A tryptophan is the residue to notice first on this surface. It sits beside a tyrosine on a helical face otherwise rich in glutamate, offering a binder a greasy, aromatic patch next to a strongly acidic one. The target is the CGNR zinc finger domain-containing protein from Bacillales, and the sequence shown may be only one domain of it. The binder is a nanobody. Both chains are numbered sequentially as shown here, not by an antibody scheme.

Target sequence: MSKINTDAVTFIGERLCLNFANTASWHNREQPIERLINYETLVYWSKQMEIITLSQEKHLLEQAEISPHQAEKALANAIELREAIFRLFKAVATGQQGNSLDLAILNKYVNQAYSFVEITPKNRGYAFTFHKGQQEMNCMLWPIVQSAVNLLLSEDINRVKLCEGEPCGVLFCDVSRNKSRRWCSMEDCGNRAKAQRHYKKKINQK

Starting nanobody sequence: QVQLVESGGGLVQAEGSLRLSCLVSGDIDFSSYLGWYRQAPGKQREFVARILSDGYTRYADSVRGRFTISKDNSKKTLYLQMGSLQPEDTAVYYCRLIGFGDYWGQGTQVTVSS

This is the structural model for those sequences.
């Protein structure tokens, strides 16, 4: 309970892009809880997700001090992307067709991110890197976009689910053997949903 | 849940020194970003200093060399040692914690007389 704003939601989606989508909690409520309340919280989250280095973290925090308006724009861009990612994967999880406007938003950031891509040596092979874009104020978005593209184009797209706990709204990739996971967490949402069904059964038997 | 309480402000003559403290309470990871901000009368709130989890510090140009930020993780306390104070340092000083939330203290008044 006391760690709700740290470990409980950071990795629950099982994919970087879904963890990003989950940075606004309770999307099924009239007033979701926004966790990215300023640019510095986005930088903090990005460091916890290990998608920026210590050098990038220091640089981005300095740039936010120097250029507060640019930091606000960079946050707005991140939230725009997050909402598009959330709605696209929510549609996948619920068997609905994605909105073409959300796909257009994602593609805007795909084009931007991939303009910075280079192929570099890694271990015994090669990897994509975003070296040329690593100093941009939205640089944390490049690996997030890559995660979203990879998930959308993979067979694992069929494992994307929306938590069945009311009113949770968390997206996750179900990595269980039988694709049987229904809740983002049994300890929280699963137990709440089962208790709610138990109360409804008691009320109906009266 | 998270509370930040500043203390140590007051009236001091120019060239004097003060040490501000900020006690952080509640269920929060003290590896978050910790900092000091200030707001002079009629002006916008401005950055003073920040300390990161690895001990890296950064200062506004106006205070560099005169102010020192530090923290004590065991006491959950953030400090600002202010030296060579000038009348333009007169402001309400706020501590701030940024993690998965953004928290401010109530502020403590620092007044530097000429």
């Amino acid at each position: 309970m006391s760690k709700i704003n740290t470990d409980a939601v950071t990795f629950i989606g099982e994919r970087l892009c879904l963890n990003f989508a989950n940075t606004a909690s309770w999307h099924n409520r009239e007033q979701p809880i926004e966790r990215l309340i300023n640019y510095e919280t986005l930088v903090y989250w990005s460091k916890q997700m290990e998608i920026i280095t210590l050098s990038q973290e220091k640089h981005l925090l300095e740039q936010a001090e120097i250029s507060p308006h640019q930091a606000e724009k960079a946050l707005a861009n991140a939230i725009e992307l997050r909402e598009a990612i959330f709605r696209l994967f929510k549609a996948v999880a619920t068997g609905q067709q994605g909105n073409s406007l959300d796909l257009a938003i994602l593609n805007k950031y795909v084009n931007q991110a991939y303009s910075f891509v280079e192929i570099t040596p890694k271990n015994r092979g090669y990897a994509f890197t975003f070296h040329k874009g690593q100093q941009e104020m939205n640089c944390m978005l490049w690996p997030i976009v890559q995660s979203a593209v990879n998930l959308l184009l993979s067979e694992d797209i069929n494992r994307v689910k929306l938590c069945e706990g009311e009113p949770c709204g968390v997206l996750f990739c179900d990595v269980s053997r039988n694709k049987s996971r229904r809740w983002c967490s049994m300890e929280d949402c699963g137990n709440r949903a089962k208790a709610q069904r138990h109360y409804k059964k008691k009320i109906n038997q009266k | 849940q998270v509370q930040l309480v500043e203390s140590g402000g007051g009236l001091v003559q120019a060239e004097g020194s003060l040490r501000l403290s900020c006690l952080v309470s509640g269920d929060i990871d003290f590896s978050s970003y910790l900092g000091w901000y200030r707001q002079a009368p009629g002006k916008q709130r401005e950055f003073v200093a920040r300390i990161l989890s690895d001990g890296y510090t950064r200062y506004a140009d106006s205070v560099r060399g005169r102010f020192t930020i530090s923290k004590d993780n065991s006491k959950k306390t953030l400090y600002l040692q202010m030296g060579s104070l000038q009348p333009e340092d007169t402001a309400v000083y706020y501590c701030r914690l940024i993690g998965f939330g953004d928290y401010w203290g109530q502020g403590t008044q620092v007044t530097v007389s000429s």

Every structure and every outcome below is computed: a reasonable guess from a structure prediction model, not a laboratory measurement.

In the starting model, the binder's Phe100, in CDR3, covers the target's Trp45 and Tyr44 and also reaches Thr6 and Gln48. Binder Tyr33, in CDR1, lies against target Tyr44, Glu57 and Leu61. The acidic side is met by CDR2: binder Arg50 pairs with target Glu65, and binder Arg58 with target Glu62 and Glu65. Binder Asp54 makes the opposite pairing, with target Lys58. At the far edge, binder Ile98 rests on target Glu40 and Thr41, while binder Asp102 meets target Ile37 and Asn38.

Each round below is compared with the parent sequence, meaning the best design up to that point.

### Round 1: R50Y

Following R50Y, binding to the target is predicted to be strongly reduced. In the parent sequence, binder Arg50 in CDR2 lies against target Glu65 and forms a salt bridge with it. With tyrosine there, the model no longer places the complex with confidence, so there are no new contacts to trust. The likely reason is charge: tyrosine offers a ring and a hydroxyl, but nothing positive to answer the glutamate. Arg50 stays.

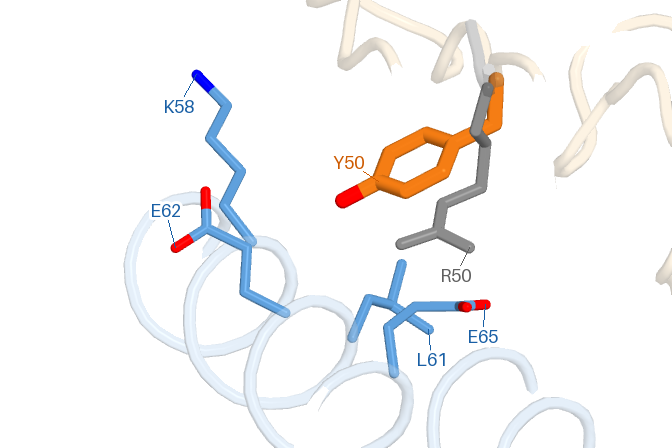
Close-up of R50Y, with the old side chain in gray, the new one in orange, and target residues Lys58, Leu61, Glu62 and Glu65 in blue. In every panel, a dashed line is a polar contact in that particular model; some don't hold up in repeat predictions, and the text doesn't count them.

### Round 2: Y33R and R58K

The variant with Y33R and R58K looks, in the model, like a far worse binder than the parent sequence. Binder Tyr33 had been packing on target Tyr44, Glu57 and Leu61, with a hydrogen bond to Glu57. Binder Arg58 had been pairing with target Glu62 and Glu65. Neither new side chain has a reliable position. R58K keeps a positive charge, whereas Y33R swaps an aromatic ring for a charged chain beside target Leu61, so Y33R is the more drastic change in chemistry. The two arrive together, though, and the blame cannot be divided. Neither is kept.

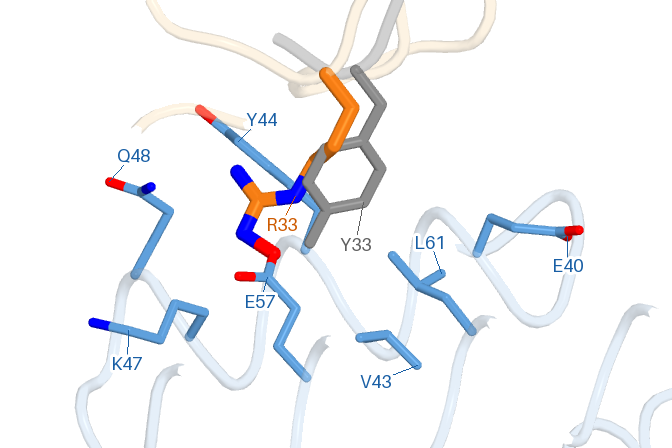
Close-up of Y33R, with target residues Glu40, Val43, Tyr44, Lys47, Gln48, Glu57 and Leu61.

### Round 3: R58S and F100M

Think of R58S with F100M as a predicted upgrade to binding. Binder Ser58 in CDR2 has no steady partner, so the salt bridges from Arg58 to target Glu62 and Glu65 are gone. In CDR3, binder Met100 keeps hold of target Tyr44 and Trp45, gives up Thr6 and Gln48, and now touches Ala8, Val9, Arg35 and Thr41. Elsewhere, the side chain of binder Tyr33 gains a hydrogen bond to the backbone of target Tyr44, while binder Ile98 loses Thr41. A plausible reading is that methionine's flexible, greasy chain suits this mixed pocket, but the round does not isolate it from R58S. Both replacements join the parent sequence.

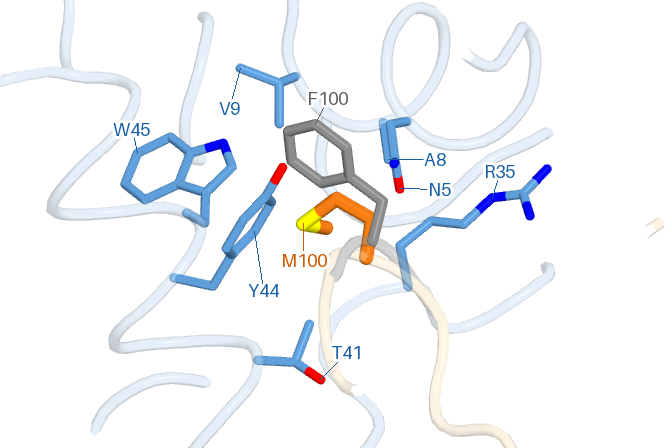
Close-up of F100M, with target residues Asn5, Ala8, Val9, Arg35, Thr41, Tyr44 and Trp45.

### Round 4: I98V

The I98V variant's predicted affinity for the target increases. Binder residue 98 sits in CDR3 against target Glu40, and it does so both as isoleucine and as valine. The replacement is conservative, trimming a little bulk while staying hydrophobic. Because the listed contact is the same before and after, the contacts do not explain the gain. Val98 is carried forward.

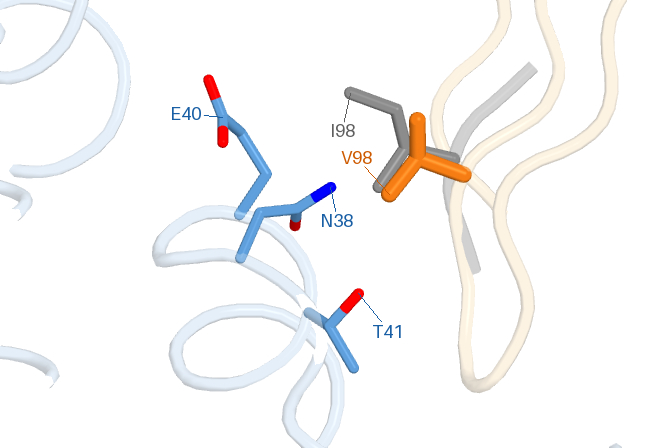
Close-up of I98V, with target residues Asn38, Glu40 and Thr41.

### Round 5: Y33F

Upon Y33F, the complex with the target is expected to form less readily. Only a hydroxyl is removed from this CDR1 residue, but in the parent sequence that group supports hydrogen bonds to target Glu57 and to the backbone of target Tyr44. Binder Phe33 still packs on Tyr44, Glu57 and Leu61, and exchanges Glu40 for Val43. Some contacts made by neighboring binder residues also shift: Gly99 loses its backbone hydrogen bond to target Thr41, and Met100 lets go of Arg35. Probably a bare ring pressed against Glu57, with no polar group to answer it, is a poor match. Tyr33 stays.

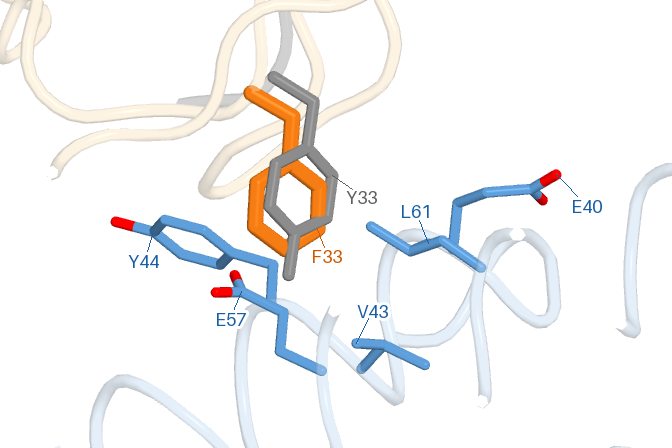
Close-up of Y33F, with target residues Glu40, Val43, Tyr44, Glu57 and Leu61.

### Round 6: S53E and G99K

In the variant with S53E and G99K, recognition of the target is predicted to be intact, about level with the parent sequence. Binder Ser53, in CDR2, has no steady contact to lose, and Glu53 only grazes target Gln48. In CDR3, Gly99 gives up a backbone hydrogen bond to target Thr41, while the new lysine's longer side chain lies on target Tyr44. That loss and that gain may roughly cancel, although the pair is not separated here. Neither replacement is adopted.

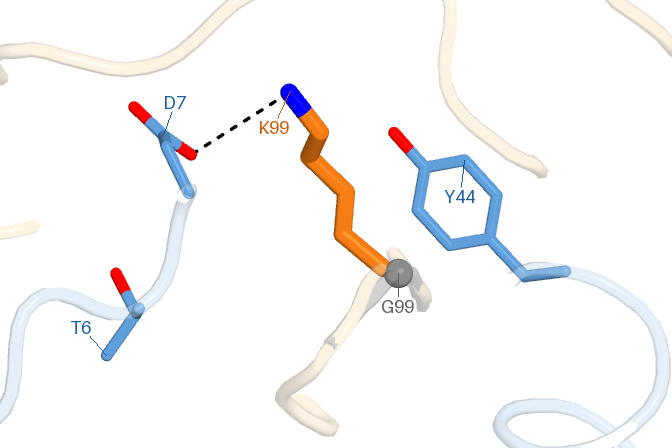
Close-up of G99K, with target residues Thr6, Asp7 and Tyr44.

### Round 7: L52W

Following L52W, predicted binding to the target is unaltered. Binder Leu52, in CDR2, packs on target Lys58 and Leu61; Trp52 keeps both and adds Glu62. The larger ring system comes with a shift of the whole pose. Binder Ser32 gains a hydrogen bond to target Glu57, Tyr37 reaches Glu65, and Asp54 touches Leu54. In exchange, binder Tyr33 loses its packing on target Tyr44 and its hydrogen bonds to that residue's backbone and to Glu57. The gains and losses plausibly offset one another. Leu52 remains in the parent sequence.

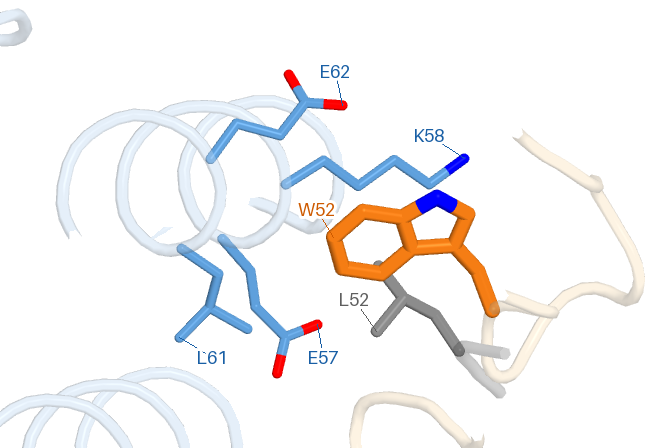
Close-up of L52W, with target residues Glu57, Lys58, Leu61 and Glu62.

### Round 8: L52E

The L52E variant looks, by prediction, like a far worse binder than the parent sequence. The same CDR2 leucine, resting on target Lys58 and Leu61, is now replaced by a negatively charged residue, and the model loses confidence in the placement. Glutamate might seem a partner for Lys58, but it would also set a charge against greasy Leu61, with acidic Glu57 and Glu62 close by. That mismatch is the probable reason. Leu52 is retained.

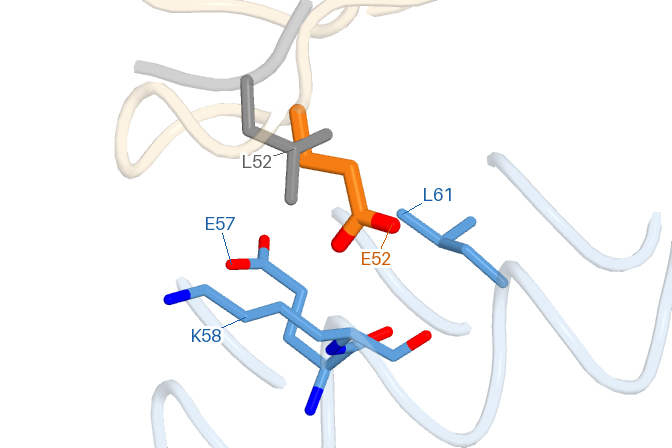
Close-up of L52E, laid onto the earlier design's pose, with target residues Glu57, Lys58 and Leu61.

### Round 9: Y103K

Think of Y103K as a severe predicted downgrade to binding. Binder Tyr103, near the end of CDR3, makes only a marginal contact with target Asp7. Lysine carries a charge opposite to that aspartate, so simple electrostatics would not forecast a loss, yet no dependable pose emerges. The contacts leave this result unexplained. Tyr103 stays.

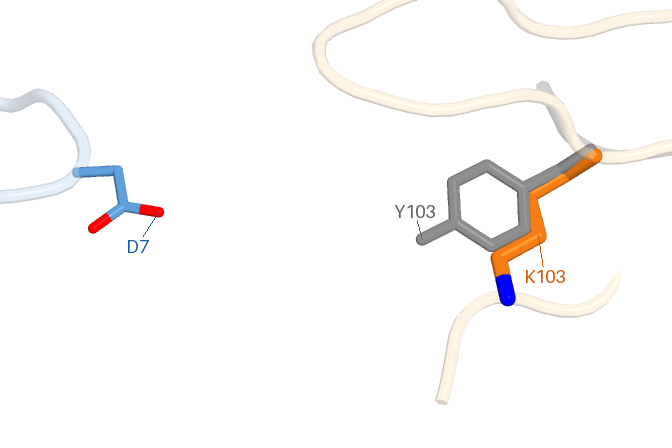
Close-up of Y103K, with target residue Asp7.

### Round 10: D29G and S32D

The predicted affinity of the variant with D29G and S32D falls sharply. Both positions are in CDR1 near target Tyr44. Binder Asp29 hydrogen-bonds to that tyrosine, and Gly29, without a side chain to do so, loses touch. Binder Asp32 takes over, with a hydrogen bond and packing on Tyr44 where Ser32 had made only slight contact. In CDR3, Val98 gains target Thr41, but Gly99's backbone hydrogen bond and Met100's packing on that residue disappear. This looks more like a trade than a collapse, so the contacts do not account for the size of the drop. Neither replacement is kept.

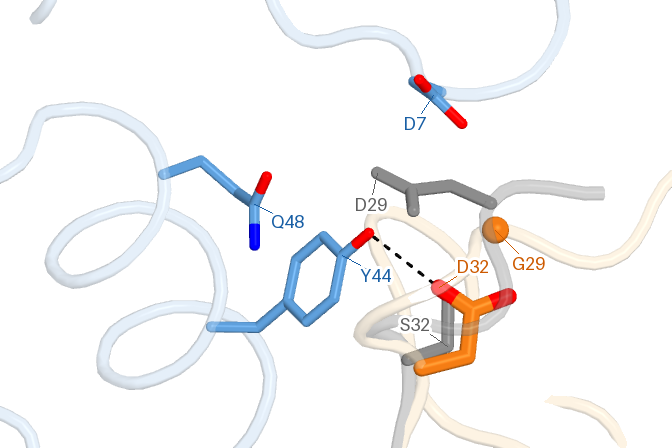
Close-up of S32D and D29G, with target residues Asp7, Tyr44 and Gln48.

### Round 11: D54F

Upon D54F, the complex with the target is predicted to form far less readily. Binder Asp54, in CDR2, forms a salt bridge with target Lys58 in the parent sequence. Phenylalanine cannot, and the model finds no placement it can stand behind. Removing the negative charge near that lysine is the likeliest reason, though the added bulk may matter too. Asp54 stays.

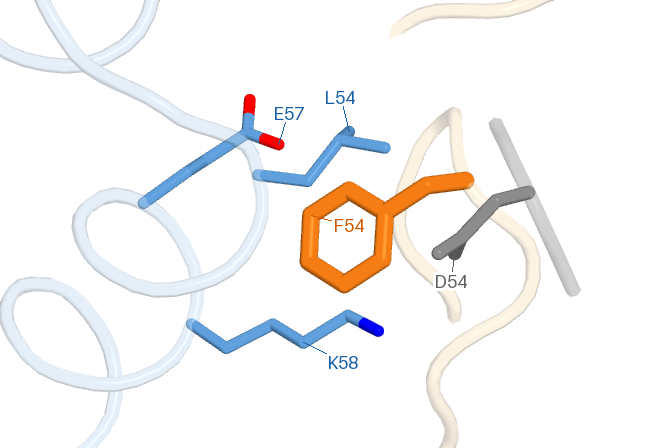
Close-up of D54F, laid onto the earlier design's pose, with target residues Leu54, Glu57 and Lys58.

### Round 12: Y33I and Y56S

In the variant with Y33I and Y56S, recognition of the target is predicted to be better. In CDR1, binder Ile33 keeps target Tyr44 and Leu61 but gives up Glu40, Glu57 and the hydrogen bonds of Tyr33. In CDR2, Ser56 no longer packs on target Lys58 as Tyr56 did.

The surroundings rearrange. Binder Tyr37 now packs on target Glu65, Leu52 moves from Leu61 to Glu57, and Asp54 exchanges its salt bridge with Lys58 for contact with Leu54. Gly99's backbone hydrogen bond to Thr41 is also lost. Perhaps a compact aliphatic chain suits the greasy ground between Tyr44 and Leu61, but the tally of contacts does not clearly show why the pair helps, nor which member matters more. Both enter the parent sequence.

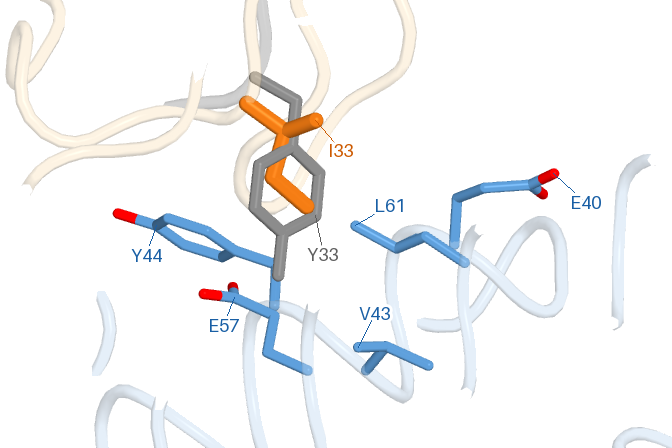
Close-up of Y33I, with target residues Glu40, Val43, Tyr44, Glu57 and Leu61.

### Round 13: D54I

Following D54I, binding to the target is predicted to be strongly reduced. Binder Asp54 now lies against target Leu54, where a greasy isoleucine might seem at home. Instead, confidence in the pose vanishes. One inference is that a negative charge in the neighborhood of target Lys58 still helps, even without a direct salt bridge in the current model. Asp54 is retained.

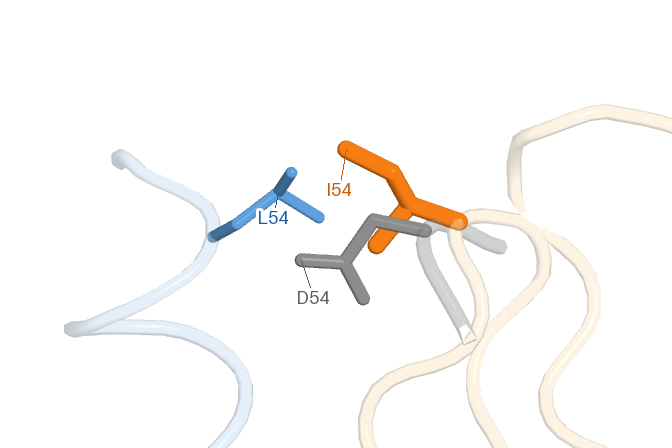
Close-up of D54I, laid onto the earlier design's pose, with target residue Leu54.

### Round 14: L52M and S58V

The variant with L52M and S58V looks, in the model, like a far worse binder than the parent sequence. Binder Met52 keeps target Glu57 and Lys58 and adds Leu61, so its own contacts are not obviously poorer. Binder Ser58 now hydrogen-bonds to target Glu62, and Val58, with no polar group on its side chain, drops that bond. Nearby, Ser56 gains a hydrogen bond to target Lys58 while Thr57 loses a backbone one to the same residue. The lost bond to Glu62 may contribute, but the two replacements are not tested apart. Neither is adopted.

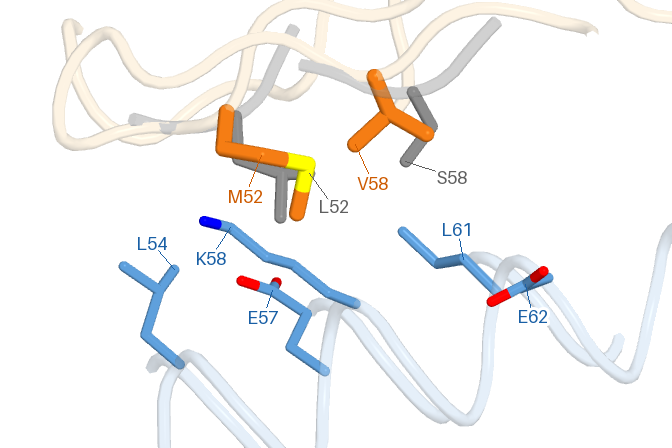
Close-up of L52M and S58V, with target residues Leu54, Glu57, Lys58, Leu61 and Glu62.

### Round 15: S53E

Think of S53E, now on its own, as a neutral edit for predicted binding. Binder Ser53 brushes target Leu54, and Glu53 brushes Gln48 instead. Binder Leu52 loses its contact with target Glu57, at no visible cost. The side chain probably sits too far out at the edge for its charge to count for much. Ser53 stays.

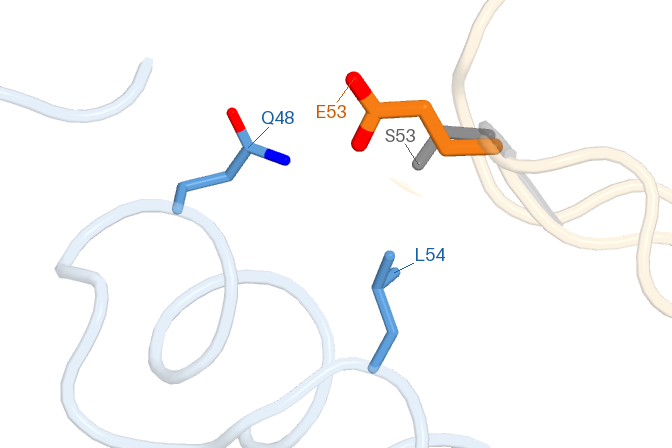
Close-up of S53E, with target residues Gln48 and Leu54.

### Round 16: D29G and R96M

The predicted affinity of the variant with D29G and R96M drops sharply. Binder Arg96, in CDR3, forms a salt bridge with target Glu40, while Asp29 in CDR1 has only a faint contact with Tyr44. Neither new residue is placed with confidence. Methionine has no charge to offer Glu40, which makes R96M a reasonable suspect, but D29G is present too and cannot be cleared. Both original residues stay.

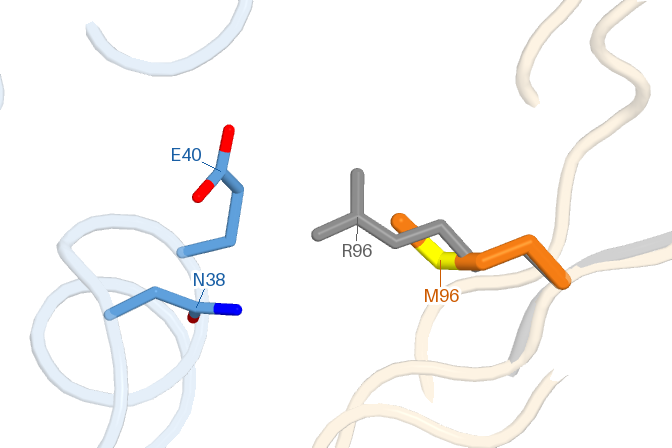
Close-up of R96M, laid onto the earlier design's pose, with target residues Asn38 and Glu40.

### Round 17: S32R and I33V

Upon S32R and I33V, the complex with the target is predicted to form far less readily. Binder Ser32 only skims target Tyr44, whereas its neighbor Ile33 packs on Tyr44 and Leu61. The replacements put a long, charged chain at the first position and a slightly shorter aliphatic one at the second, and the model cannot settle either. Arginine's bulk and charge may disturb this snug corner, though the shorter valine could share the fault. The parent sequence is unchanged.

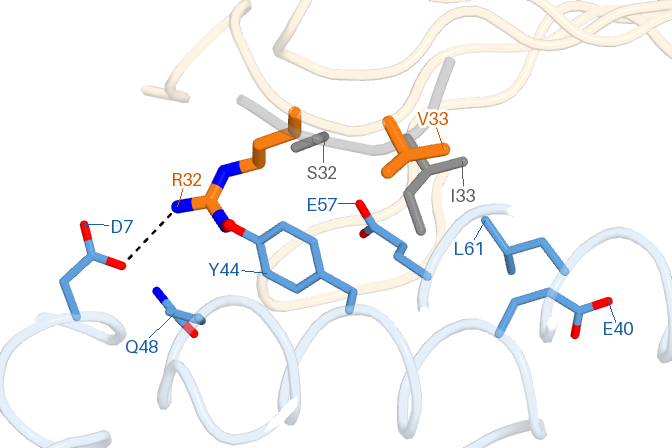
Close-up of I33V and S32R, with target residues Asp7, Glu40, Tyr44, Gln48, Glu57 and Leu61.

### The best design

The overall best is the variant from round 12, carrying R58S, F100M, I98V, Y33I and Y56S. It is predicted to bind far better than the starting nanobody, and its modelled interface is confident.

Final nanobody sequence: QVQLVESGGGLVQAEGSLRLSCLVSGDIDFSSILGWYRQAPGKQREFVARILSDGSTSYADSVRGRFTISKDNSKKTLYLQMGSLQPEDTAVYYCRLVGMGDYWGQGTQVTVSS

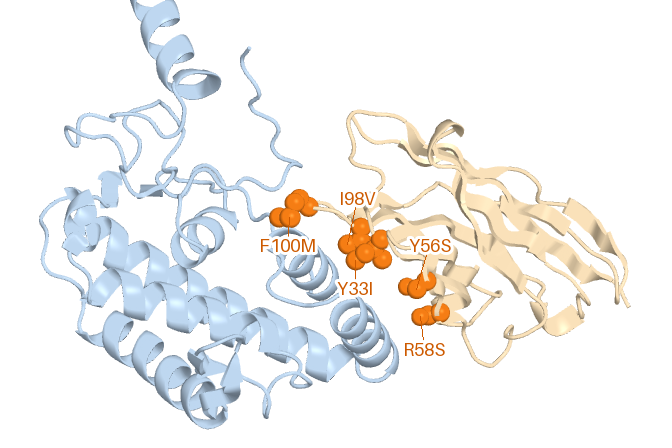
The whole final complex, with the target in pale blue, the binder in pale orange, and the side chains that differ from the start as orange spheres.

### What this target wants from a binder

The predictions favor a greasy center with well-placed charges around it. Toward target Tyr44 and Trp45, a flexible hydrophobic residue at binder position 100 looks suitable: methionine does well, though it arrived with R58S. At position 98, valine is favored over isoleucine. At position 33, isoleucine belongs to the best design, tyrosine beats phenylalanine, and arginine and valine appear only in losing pairs.

Around that center, charge matters. Keep arginine at position 50 for target Glu65 and aspartate at position 54 near Lys58; neutral replacements at either are predicted to be costly. Arg96 facing Glu40 is probably worth keeping, although its loss was tested only alongside D29G. Position 58 does not need a positive charge: serine serves in the best design, while valine fails in company with L52M.

At position 52, leucine and tryptophan are predicted to be equivalent, and glutamate is to be avoided beside Leu61 and the acidic residues. Position 53 tolerates serine or glutamate. Leave Tyr103 alone, even though its contacts do not say why, and treat Asp29 and Ser32 with caution, since every pair that altered them is predicted to bind far worse.